Interviewer: A glutamate lies among cysteines in the pocket of our target, a cytidine deaminase from Sordariomycetes, and we have a helical minibinder of 64 residues to set against it.

The target's sequence: MASGNIPQFKSFSGADPKAVESTCQEYGLTSAEFNELHERCVAAKSTAYCPYSRFRVGASIISVDGVYFNGANVENASYPVGTCAERVALGKAVTEGHRKIKAVAVATDISPPASPCGMCRQFIREFSSLKSPIIMFDKDDNYVVLRLEEVSLLRFKQP

The starting binder: DELYEAIFRELASRAEEIVDEDGIDPEIVARHSVKFYFSRYMDPGDEEMERRMFDRVLDYLRNR

Here is the predicted structure of the unmutated complex.
């Protein structure tokens, strides 16, 4: 289906406890942290303001000291004025005094899992290690997890 | 090619629903739909493909 020579990243089910356990061991999360990030980013989709695209994105982050922040996309009629879910969550965390982020999760209503956009990747990088896990859920709770430094590799190949 | 056509079909269908149901300016809807998809799924540097997709979705919405 996808064309090209770049390897596809493996997708897992968020409902598969063995997959989740393996993810947690590899990326340094507890199962409780993973499950909170998952539930929160999915729930956050319902708070999106996206009348121009109807593409909902929810985000959840956990700071290094264990505090969670959620966000959802807030569109504007002028596209550049809008704010992505990830940046809403990060803006809350930073302005509440949490400038070091352990992990980020995002959820959309489409498949396959979608990566943060370039602006969001740069914004995440300001406050997170390049090794920090980014967990990307699709509409069916399937996910890809990558370290921040790898996220730009999750893409469709060009024709 | 098949990927480009699949993207067009998905974006046009969703955009058409928004325009028909909510009456939002087709140009705004096309721009948001295309920008969302390309920013999250496509490489940086696909600006020409993105522009062609925007023009096509907008043309579709205006001629339906």
């Amino acid at each position: 289906m996808a064309s090209g020579n770049i390897p596809q990243f493996k997708s897992f089910s968020g409902a598969d406890p063995k997959a989740v356990e393996s993810t947690c061991q590899e990326y340094g999360l507890t199962s409780a942290e993973f499950n909170e990030l998952h539930e929160r980013c999915v729930a956050a989709k319902s708070t999106a303001y996206c009348p121009y695209s109807r593409f909902r994105v929810g985000a959840s982050i956990i700071s290094v000291d264990g505090v969670y922040f959620n966000g959802a996309n807030v569109e504007n009629a002028s596209y550049p004025v809008g704010t992505c879910a990830e940046r809403v969550a990060l803006g809350k965390a930073v302005t509440e005094g949490h400038r070091k982020i352990k992990a980020v999760a995002v959820a959309t209503d489409i498949s396959p899992p979608a990566s943060p956009c370039g602006m969001c990747r740069q914004f995440i990088r300001e406050f997170s290690s390049l090794k920090s896990p980014i967990i990307m859920f699709d509409k069916d709770d399937n996910y890809v997890v990558l370290r921040l430094e790898e996220v730009s590799l999750l893409r469709f190949k060009q024709p | 090619d098949e990927l480009y056509e699949a993207i067009f079909r998905e974006l046009a269908s969703r955009a058409e629903e928004i325009v028909d149901e909510d009456g939002i300016d087709p140009e705004i809807v096309a721009r948001h739909s295309v920008k969302f998809y390309f920013s999250r799924y496509m490489d940086p540097g696909d600006e020409e493909m993105e522009r062609r997709m925007f023009d096509r979705v907008l043309d579709y919405l205006r001629n339906r």

What kind of evidence do we have?

Designer: Every structure and outcome is computed, not measured, with each effect coming from a comparison of predicted interface scores. Each design is built on the best so far, the working design, and judged against it.

Interviewer: Take p.Arg40Gln/p.Pro44Ile/p.Asp46Asn. The binder's Arg40 forms a salt bridge with that glutamate, Glu86, hydrogen-bonds to the target's Ser115, and rests against its Val57 and Ala114. Pro44 grazes target Arg121, and Asp46 hydrogen-bonds to target Gln158. What happens?

Designer: The design is inferior by the score. Gln40 keeps only Ala114, the other two new residues make no lasting contact, and binder Leu3 leaves target Phe156. Shorter, neutral glutamine cannot replace the salt bridge, a plausible cause, though the three substitutions are not separated.

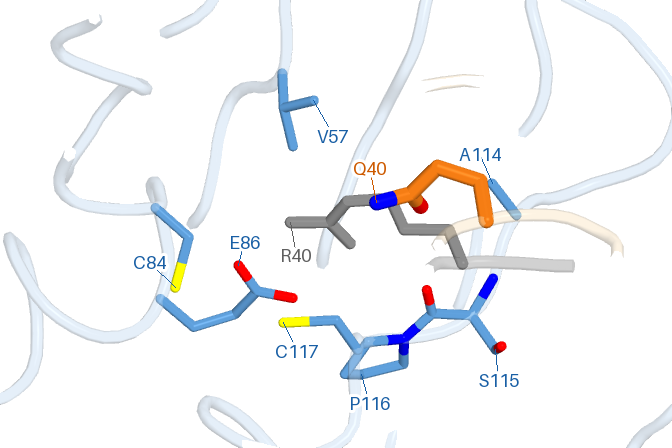
The site of p.Arg40Gln with target Glu86, Ala114 and Ser115, showing the old side chain in gray, the new in orange and target residues in blue. Throughout, dashed lines are the polar contacts of just the one model drawn; the text goes by what most predictions agree on, which may be fewer bonds.

Interviewer: What about p.Ser33Val? This serine in the binder's second helix only brushes the target's Tyr52, Ser53 and Phe55.

Designer: By the score it is superior, and it becomes the working design. Val33 settles against Ser53, although binder Leu3 loses Phe156. A small, branched hydrophobic group probably fills this space better than a hydroxyl does.

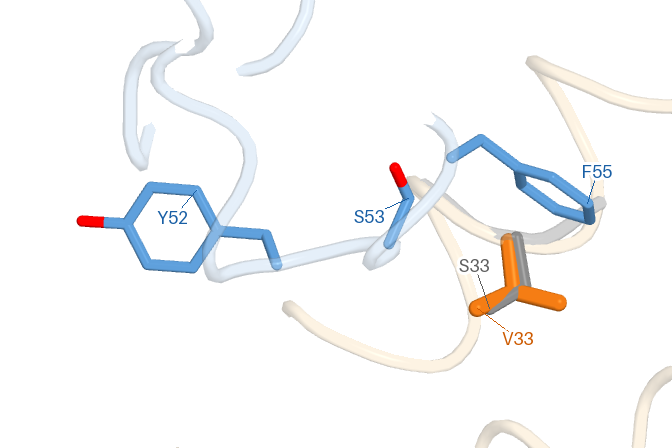
Position 33 in p.Ser33Val, beside target Tyr52, Ser53 and Phe55.

Interviewer: In p.Tyr41Ile, the tyrosine being replaced lies against the target's Ile110, Pro112 and Ala114, and hydrogen-bonds to the Pro112 backbone.

Designer: That one is far inferior, and the prediction no longer places the binder with confidence. Isoleucine lacks both the broad ring and the hydroxyl, so I infer that tyrosine anchors the binder on this loop.

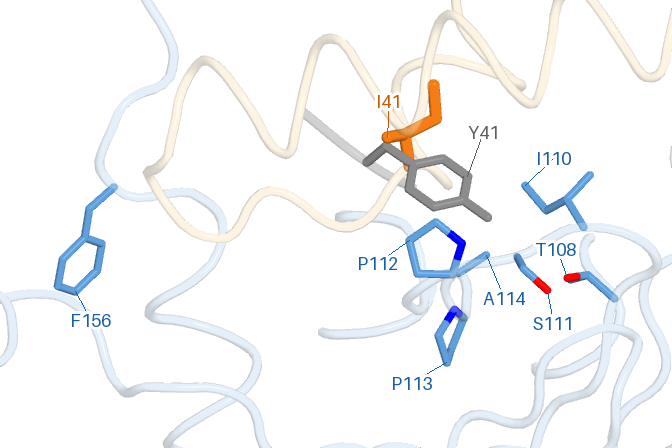
A close view of p.Tyr41Ile with target Ile110, Pro112 and Ala114.

Interviewer: How does p.Ile18Phe fare? Ile18, in the first helix, sits against target Ser53 and Arg54.

Designer: It is far inferior by the score. Phe18 keeps both partners and adds target Tyr52, so the contacts alone don't explain it. The ring may be too bulky to sit comfortably against this loop.

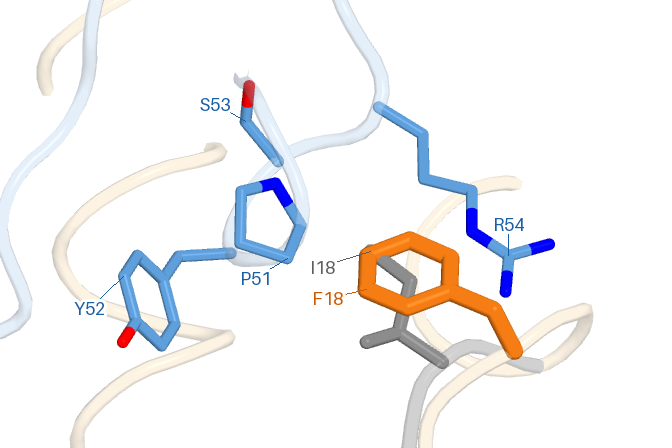
Target Tyr52, Ser53 and Arg54 around p.Ile18Phe.

Interviewer: With p.Arg31Gly, the second helix gives up a side chain that leans on target Tyr79.

Designer: The score is about level, so the working design stays. Gly31 has no stable contact with the target, which suggests that the arginine's contact contributes little.

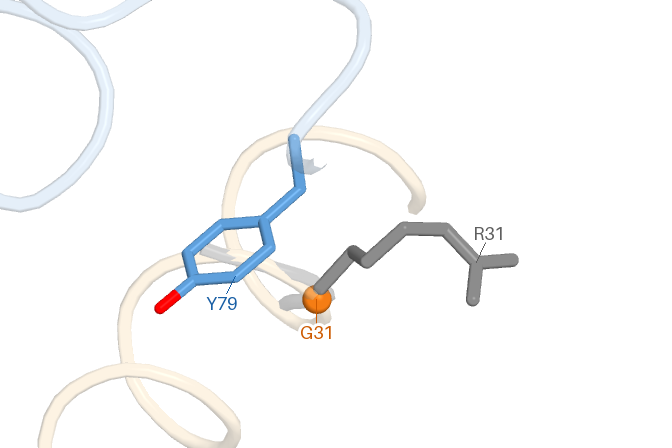
The p.Arg31Gly substitution next to target Tyr79.

Interviewer: Consider p.Ile24Val/p.Ile28Met/p.Phe36Met. Ile24, in a binder loop, touches target Pro51 and Tyr52. In the second helix, Ile28 touches target Tyr52 and Ala77, and Phe36 meets target Phe55 and Val57.

Designer: The combination is inferior by the score. Val24 loses Pro51, Met36 loses Val57, and Met28 keeps its partners. The binder shifts, with its Tyr41 gaining target Pro113 and its His32 losing target Glu75. Looser hydrophobic packing may be responsible, but I can't assign it to one position.

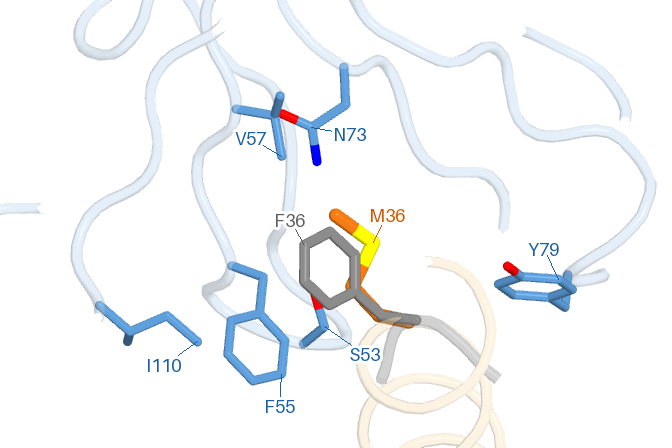
A view of p.Phe36Met with target Phe55 and Val57.

Interviewer: And p.Glu21Leu, where the first helix's glutamate has a salt bridge with target Arg54?

Designer: The two designs are comparable, and Glu21 stays. Leu21 only skims Arg54. The binder's Asp22 also pairs with that arginine, which may make this salt bridge dispensable.

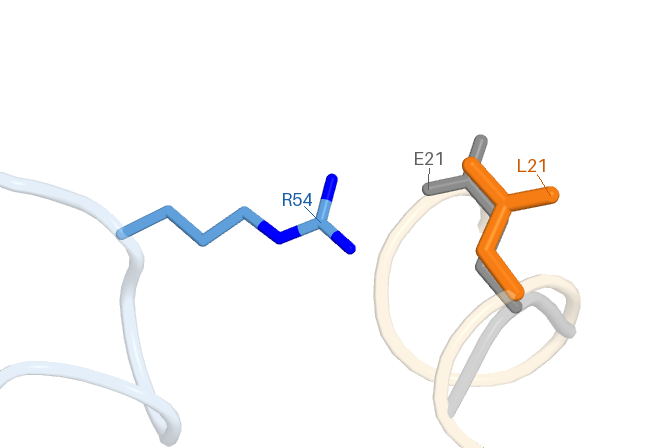
Target Arg54 alongside p.Glu21Leu.

Interviewer: Near the binder's amino terminus there is p.Leu3Thr. In the working design, Leu3 rests on the target's terminal Pro159.

Designer: The score is essentially unchanged, so it is not adopted. Thr3 hardly reaches Pro159, and this contact between chain ends appears to matter little.

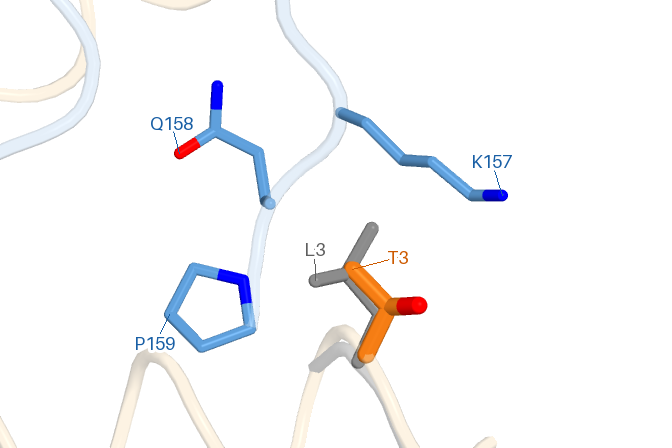
The p.Leu3Thr site near target Gln158 and Pro159.

Interviewer: What of p.Ile28Val/p.Phe36Tyr/p.Pro44Val? Ile28 meets the target's Tyr52 and Ala77, Phe36 its Phe55 and Val57, and Pro44 just grazes its Arg155.

Designer: By the score, this design is inferior. Val28 and Tyr36 keep the same partners, while Val44 makes no consistent contact, so the contacts offer little explanation. A hydroxyl may be unwelcome in the hydrophobic patch at position 36, but the other substitutions could equally matter.

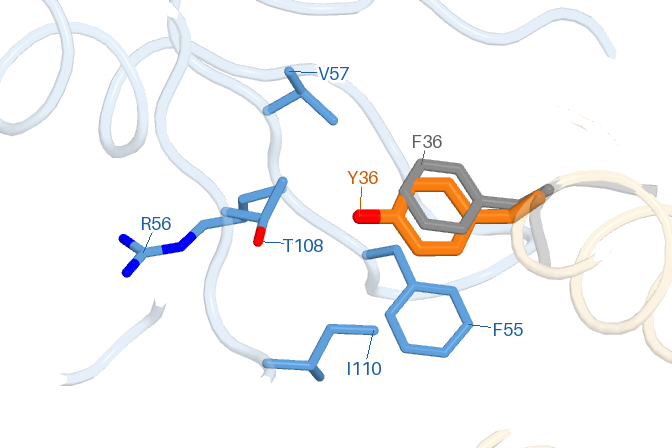
Position 36 in p.Phe36Tyr, with target Phe55 and Val57.

Interviewer: Then p.His32Tyr. This second-helix histidine nestles among target Tyr52, Ser53, Glu75, Ala77 and Tyr79, and hydrogen-bonds to the backbone of target Asn76.

Designer: The result is far inferior. Tyr32 keeps the hydrogen bond and most neighbors, but loses Ala77. The binder moves, and its Val33 comes away from Ser53. The niche seems closely matched to histidine's compact polar ring.

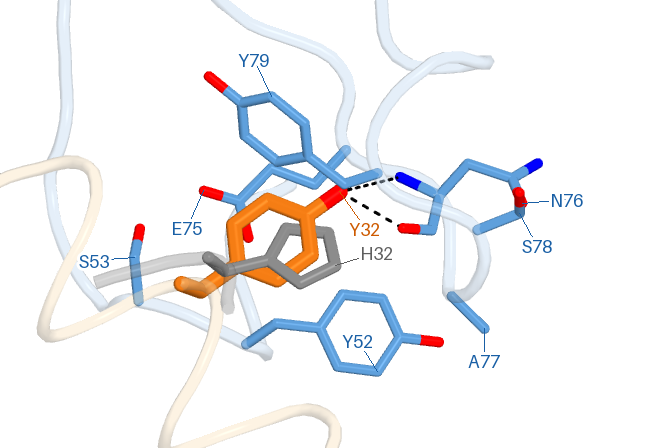
Target Tyr52, Glu75, Asn76 and Tyr79 surrounding p.His32Tyr.

Interviewer: How about p.Arg14Lys/p.Arg40Gly/p.Met49Leu? Arg14, in the first helix, hydrogen-bonds to the target's Arg54 backbone and lies on its Phe55. Arg40 holds target Glu86 and Ser115, while Met49, in the third helix, has no regular partner.

Designer: It scores as far inferior, with no reliable placement of the binder. Glycine removes the side chain that reaches Glu86, and lysine offers fewer hydrogen-bond donors than arginine. Either could contribute, though neither is tested alone.

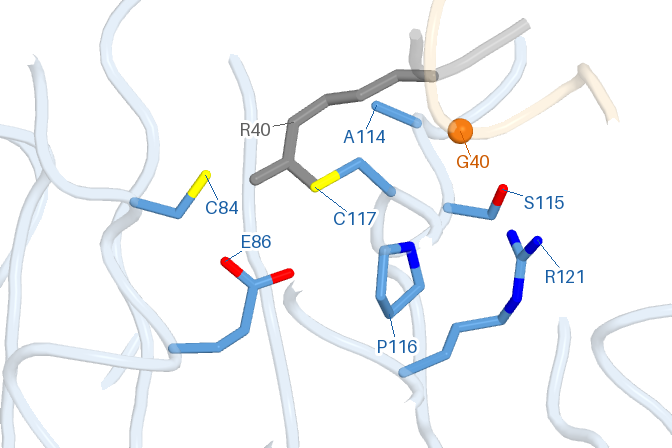
A close-up of p.Arg40Gly with target Glu86, Ala114 and Ser115.

Interviewer: In p.Leu3Trp/p.Ile28Trp/p.Lys35Val, the old residues touch the target at Pro159, at Tyr52 and Ala77, and at Tyr79, respectively.

Designer: This design is inferior by the score. Trp3 moves to target Gln158, while Trp28 and Val35 keep the old partners. The contacts don't reveal the cause. Position 28 may favor isoleucine's shape, but it has only changed in company with others.

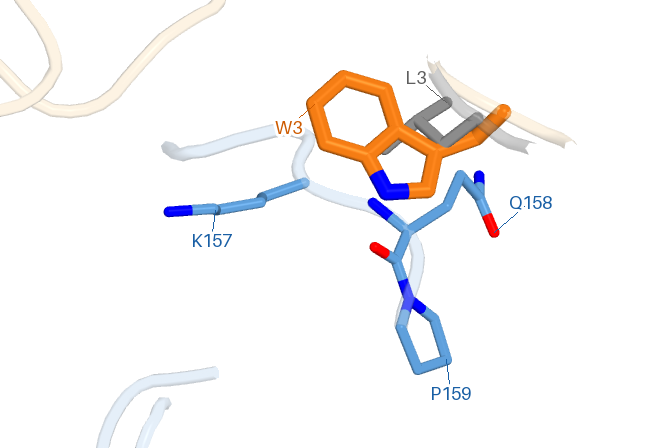
The p.Leu3Trp substitution beside target Gln158 and Pro159.

Interviewer: What comes of p.Arg14Met/p.Lys35Tyr/p.Phe36Ile? Arg14 engages the target's Arg54 backbone and Phe55, Lys35 lies along its Tyr79, and Phe36 covers its Phe55 and Val57.

Designer: The score puts it far inferior to the working design. Met14 loses the hydrogen bond and merely brushes target Ser53. Tyr35 stays on Tyr79, Ile36 loses Val57, and binder Tyr41 gains Phe55. Losing a polar anchor and an aromatic ring together probably loosens the hold on this region.

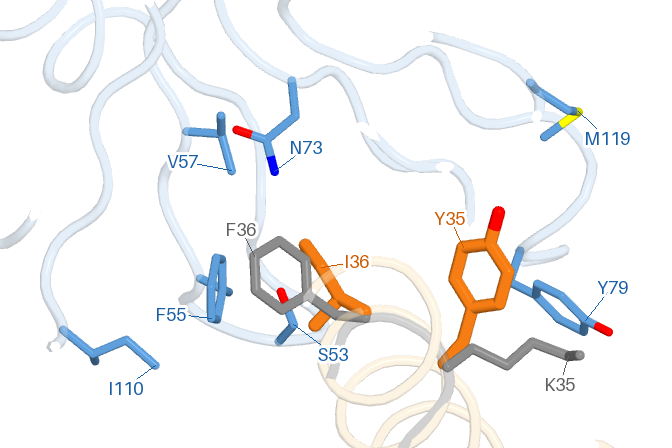
The p.Phe36Ile and p.Lys35Tyr sites with target Phe55, Val57 and Tyr79.

Interviewer: Take p.Ile18His/p.Asp22Glu/p.His32Met. Ile18 contacts target Ser53 and Arg54, Asp22 has its salt bridge to Arg54, and His32 occupies the niche by target Asn76.

Designer: Together they are far inferior. His18 adds a hydrogen bond to the target's Tyr52 backbone, but Glu22 loses the salt bridge, and Met32 loses Ala77 and the bond to Asn76. Binder Leu3, Met42 and Asp46 gain contacts with the target's tail, at Phe156, Arg155 and Gln158. These apparently cannot compensate. Positions 18 and 32 have each been sensitive alone, so either may contribute.

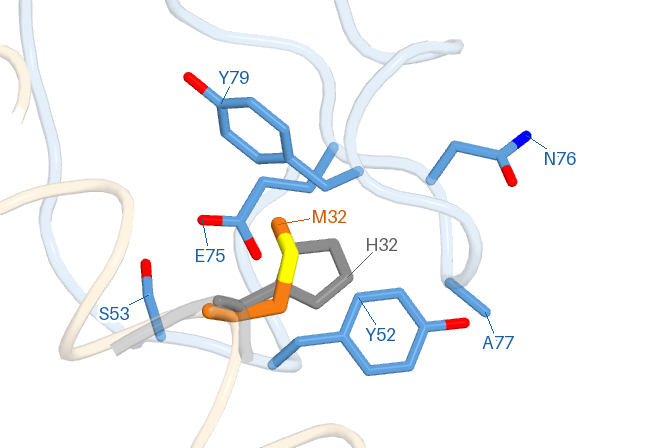
Target Glu75, Asn76, Ala77 and Tyr79 around p.His32Met.

Interviewer: And p.Leu11Phe? This first-helix leucine makes only glancing contact with target Phe55.

Designer: By the score it is far inferior. Phe11 lies against both Phe55 and target Ile110, so the contacts give no clear reason. Perhaps a ring here crowds neighboring binder side chains.

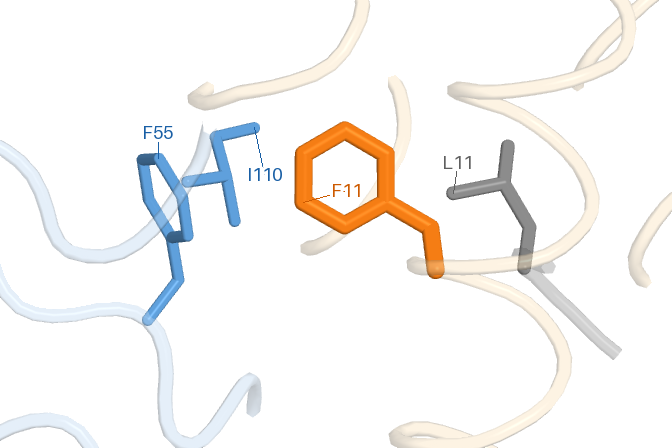
A view of p.Leu11Phe with target Phe55 and Ile110.

Interviewer: Consider p.Arg14Val/p.Arg31Ile/p.Val33Trp. Arg14 meets the target's Arg54 backbone and Phe55, Arg31 its Tyr79, and Val33 its Ser53.

Designer: That design is far inferior by the score. Val14 touches Arg54 without a hydrogen bond, and Ile31 stays on Tyr79. Trp33 finds no stable contact, and binder His32 loses Ser53. Position 31 tolerates even glycine, so I suspect the missing Arg14 bond, an oversized residue at 33, or both.

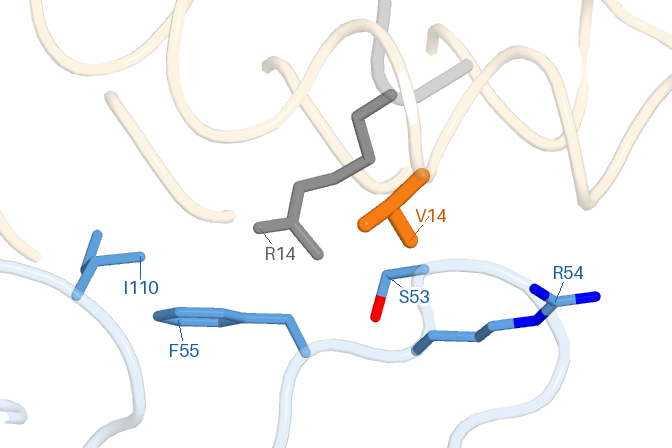
The p.Arg14Val site with target Ser53, Arg54 and Phe55.

Interviewer: What about p.Leu3His/p.Arg40Tyr/p.Tyr41Phe? Leu3 touches target Pro159, Arg40 bonds with target Glu86 and Ser115, and Tyr41 sits on the target's Pro112 loop.

Designer: It comes out far inferior, and the binder is displaced. His3 has no lasting partner. Tyr40 touches target Ala114 and Ser115 without the salt bridge or hydrogen bonds, and Phe41 leaves its loop for target Gln158. Ring-shaped side chains alone seem unable to replace the charge and hydroxyl of this pair.

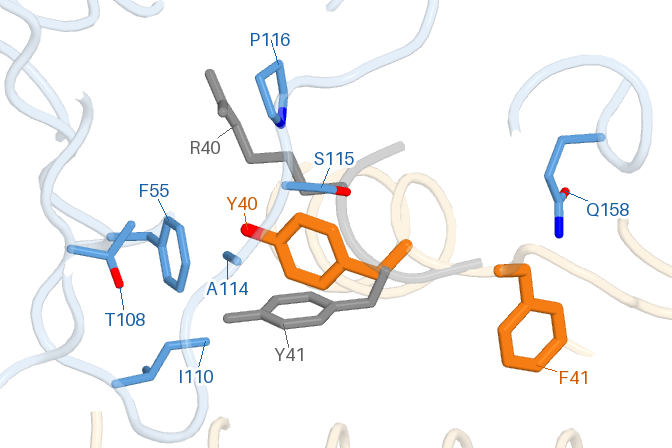
The p.Arg40Tyr and p.Tyr41Phe substitutions with target Ala114, Ser115 and Gln158.

Interviewer: How does p.Leu3Glu/p.Glu10Phe/p.Met53Val fare? Leu3 touches target Pro159, while the binder's Glu10, in the first helix, and Met53, in the third, have no regular target contact.

Designer: It is superior by the score and becomes the working design. Phe10 lies against target Phe55 and Ile110, while Glu3 and Val53 make no stable contact. Binder Val33 gains Phe55, and Tyr41 gains target Pro113. Covering that hydrophobic patch is the likeliest reason, though Phe10 is not tested alone. Phe11 reaches the same residues and fares poorly, so the ring's placement probably matters.

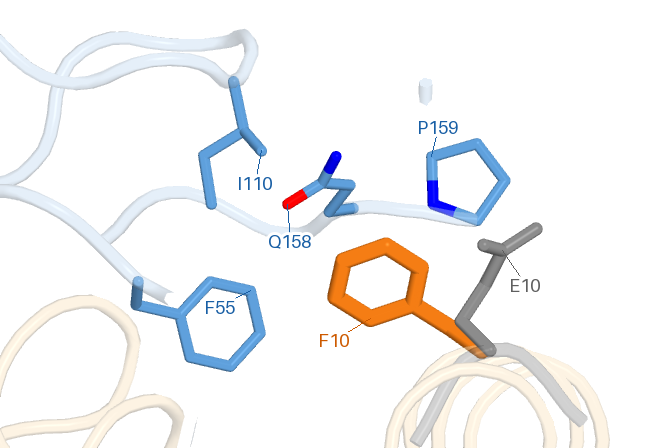
Target Phe55 and Ile110 beside p.Glu10Phe.

Interviewer: Which design is best overall?

Designer: That one, carrying p.Leu3Glu/p.Glu10Phe/p.Ser33Val/p.Met53Val. It is far superior to the start by the score, and its interface is predicted with confidence.

Its sequence: DEEYEAIFRFLASRAEEIVDEDGIDPEIVARHVVKFYFSRYMDPGDEEMERRVFDRVLDYLRNR

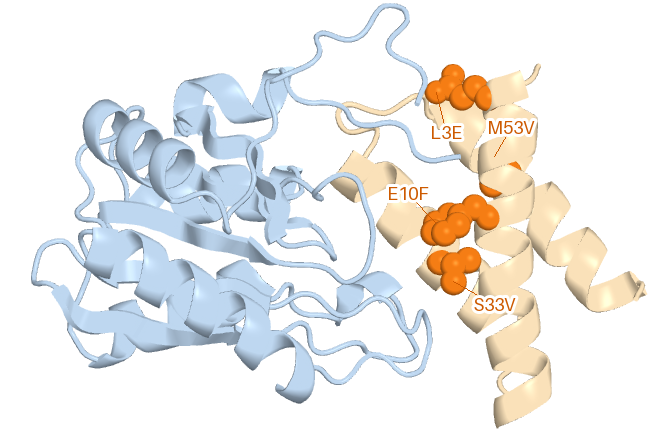
The whole final complex, with the target in pale blue, the binder in pale orange and side chains that differ from the start as orange spheres.

Interviewer: So what does this target want from a binder?

Designer: The predictions favor a few precisely placed anchors. The clearest are the binder's His32, in the niche by target Asn76, and Tyr41, whose ring and hydroxyl engage the target's Pro112 loop. Arg40, reaching target Glu86, and Arg14, bonding to the target's Arg54 backbone, also look important, though that evidence comes from combined substitutions.

Around them, the predictions favor hydrophobic side chains of the proper size: valine at 33 and isoleucine at 18 against target Ser53, leucine at 11, and probably phenylalanine at 10 and 36 around target Phe55 and isoleucine at 28 against target Tyr52. Binder positions 3, 21 and 31 appear tolerant. What they disfavor is stripping the anchors of their polar groups or putting larger rings at 11, 18 or 32, even when the new residue touches more of the target.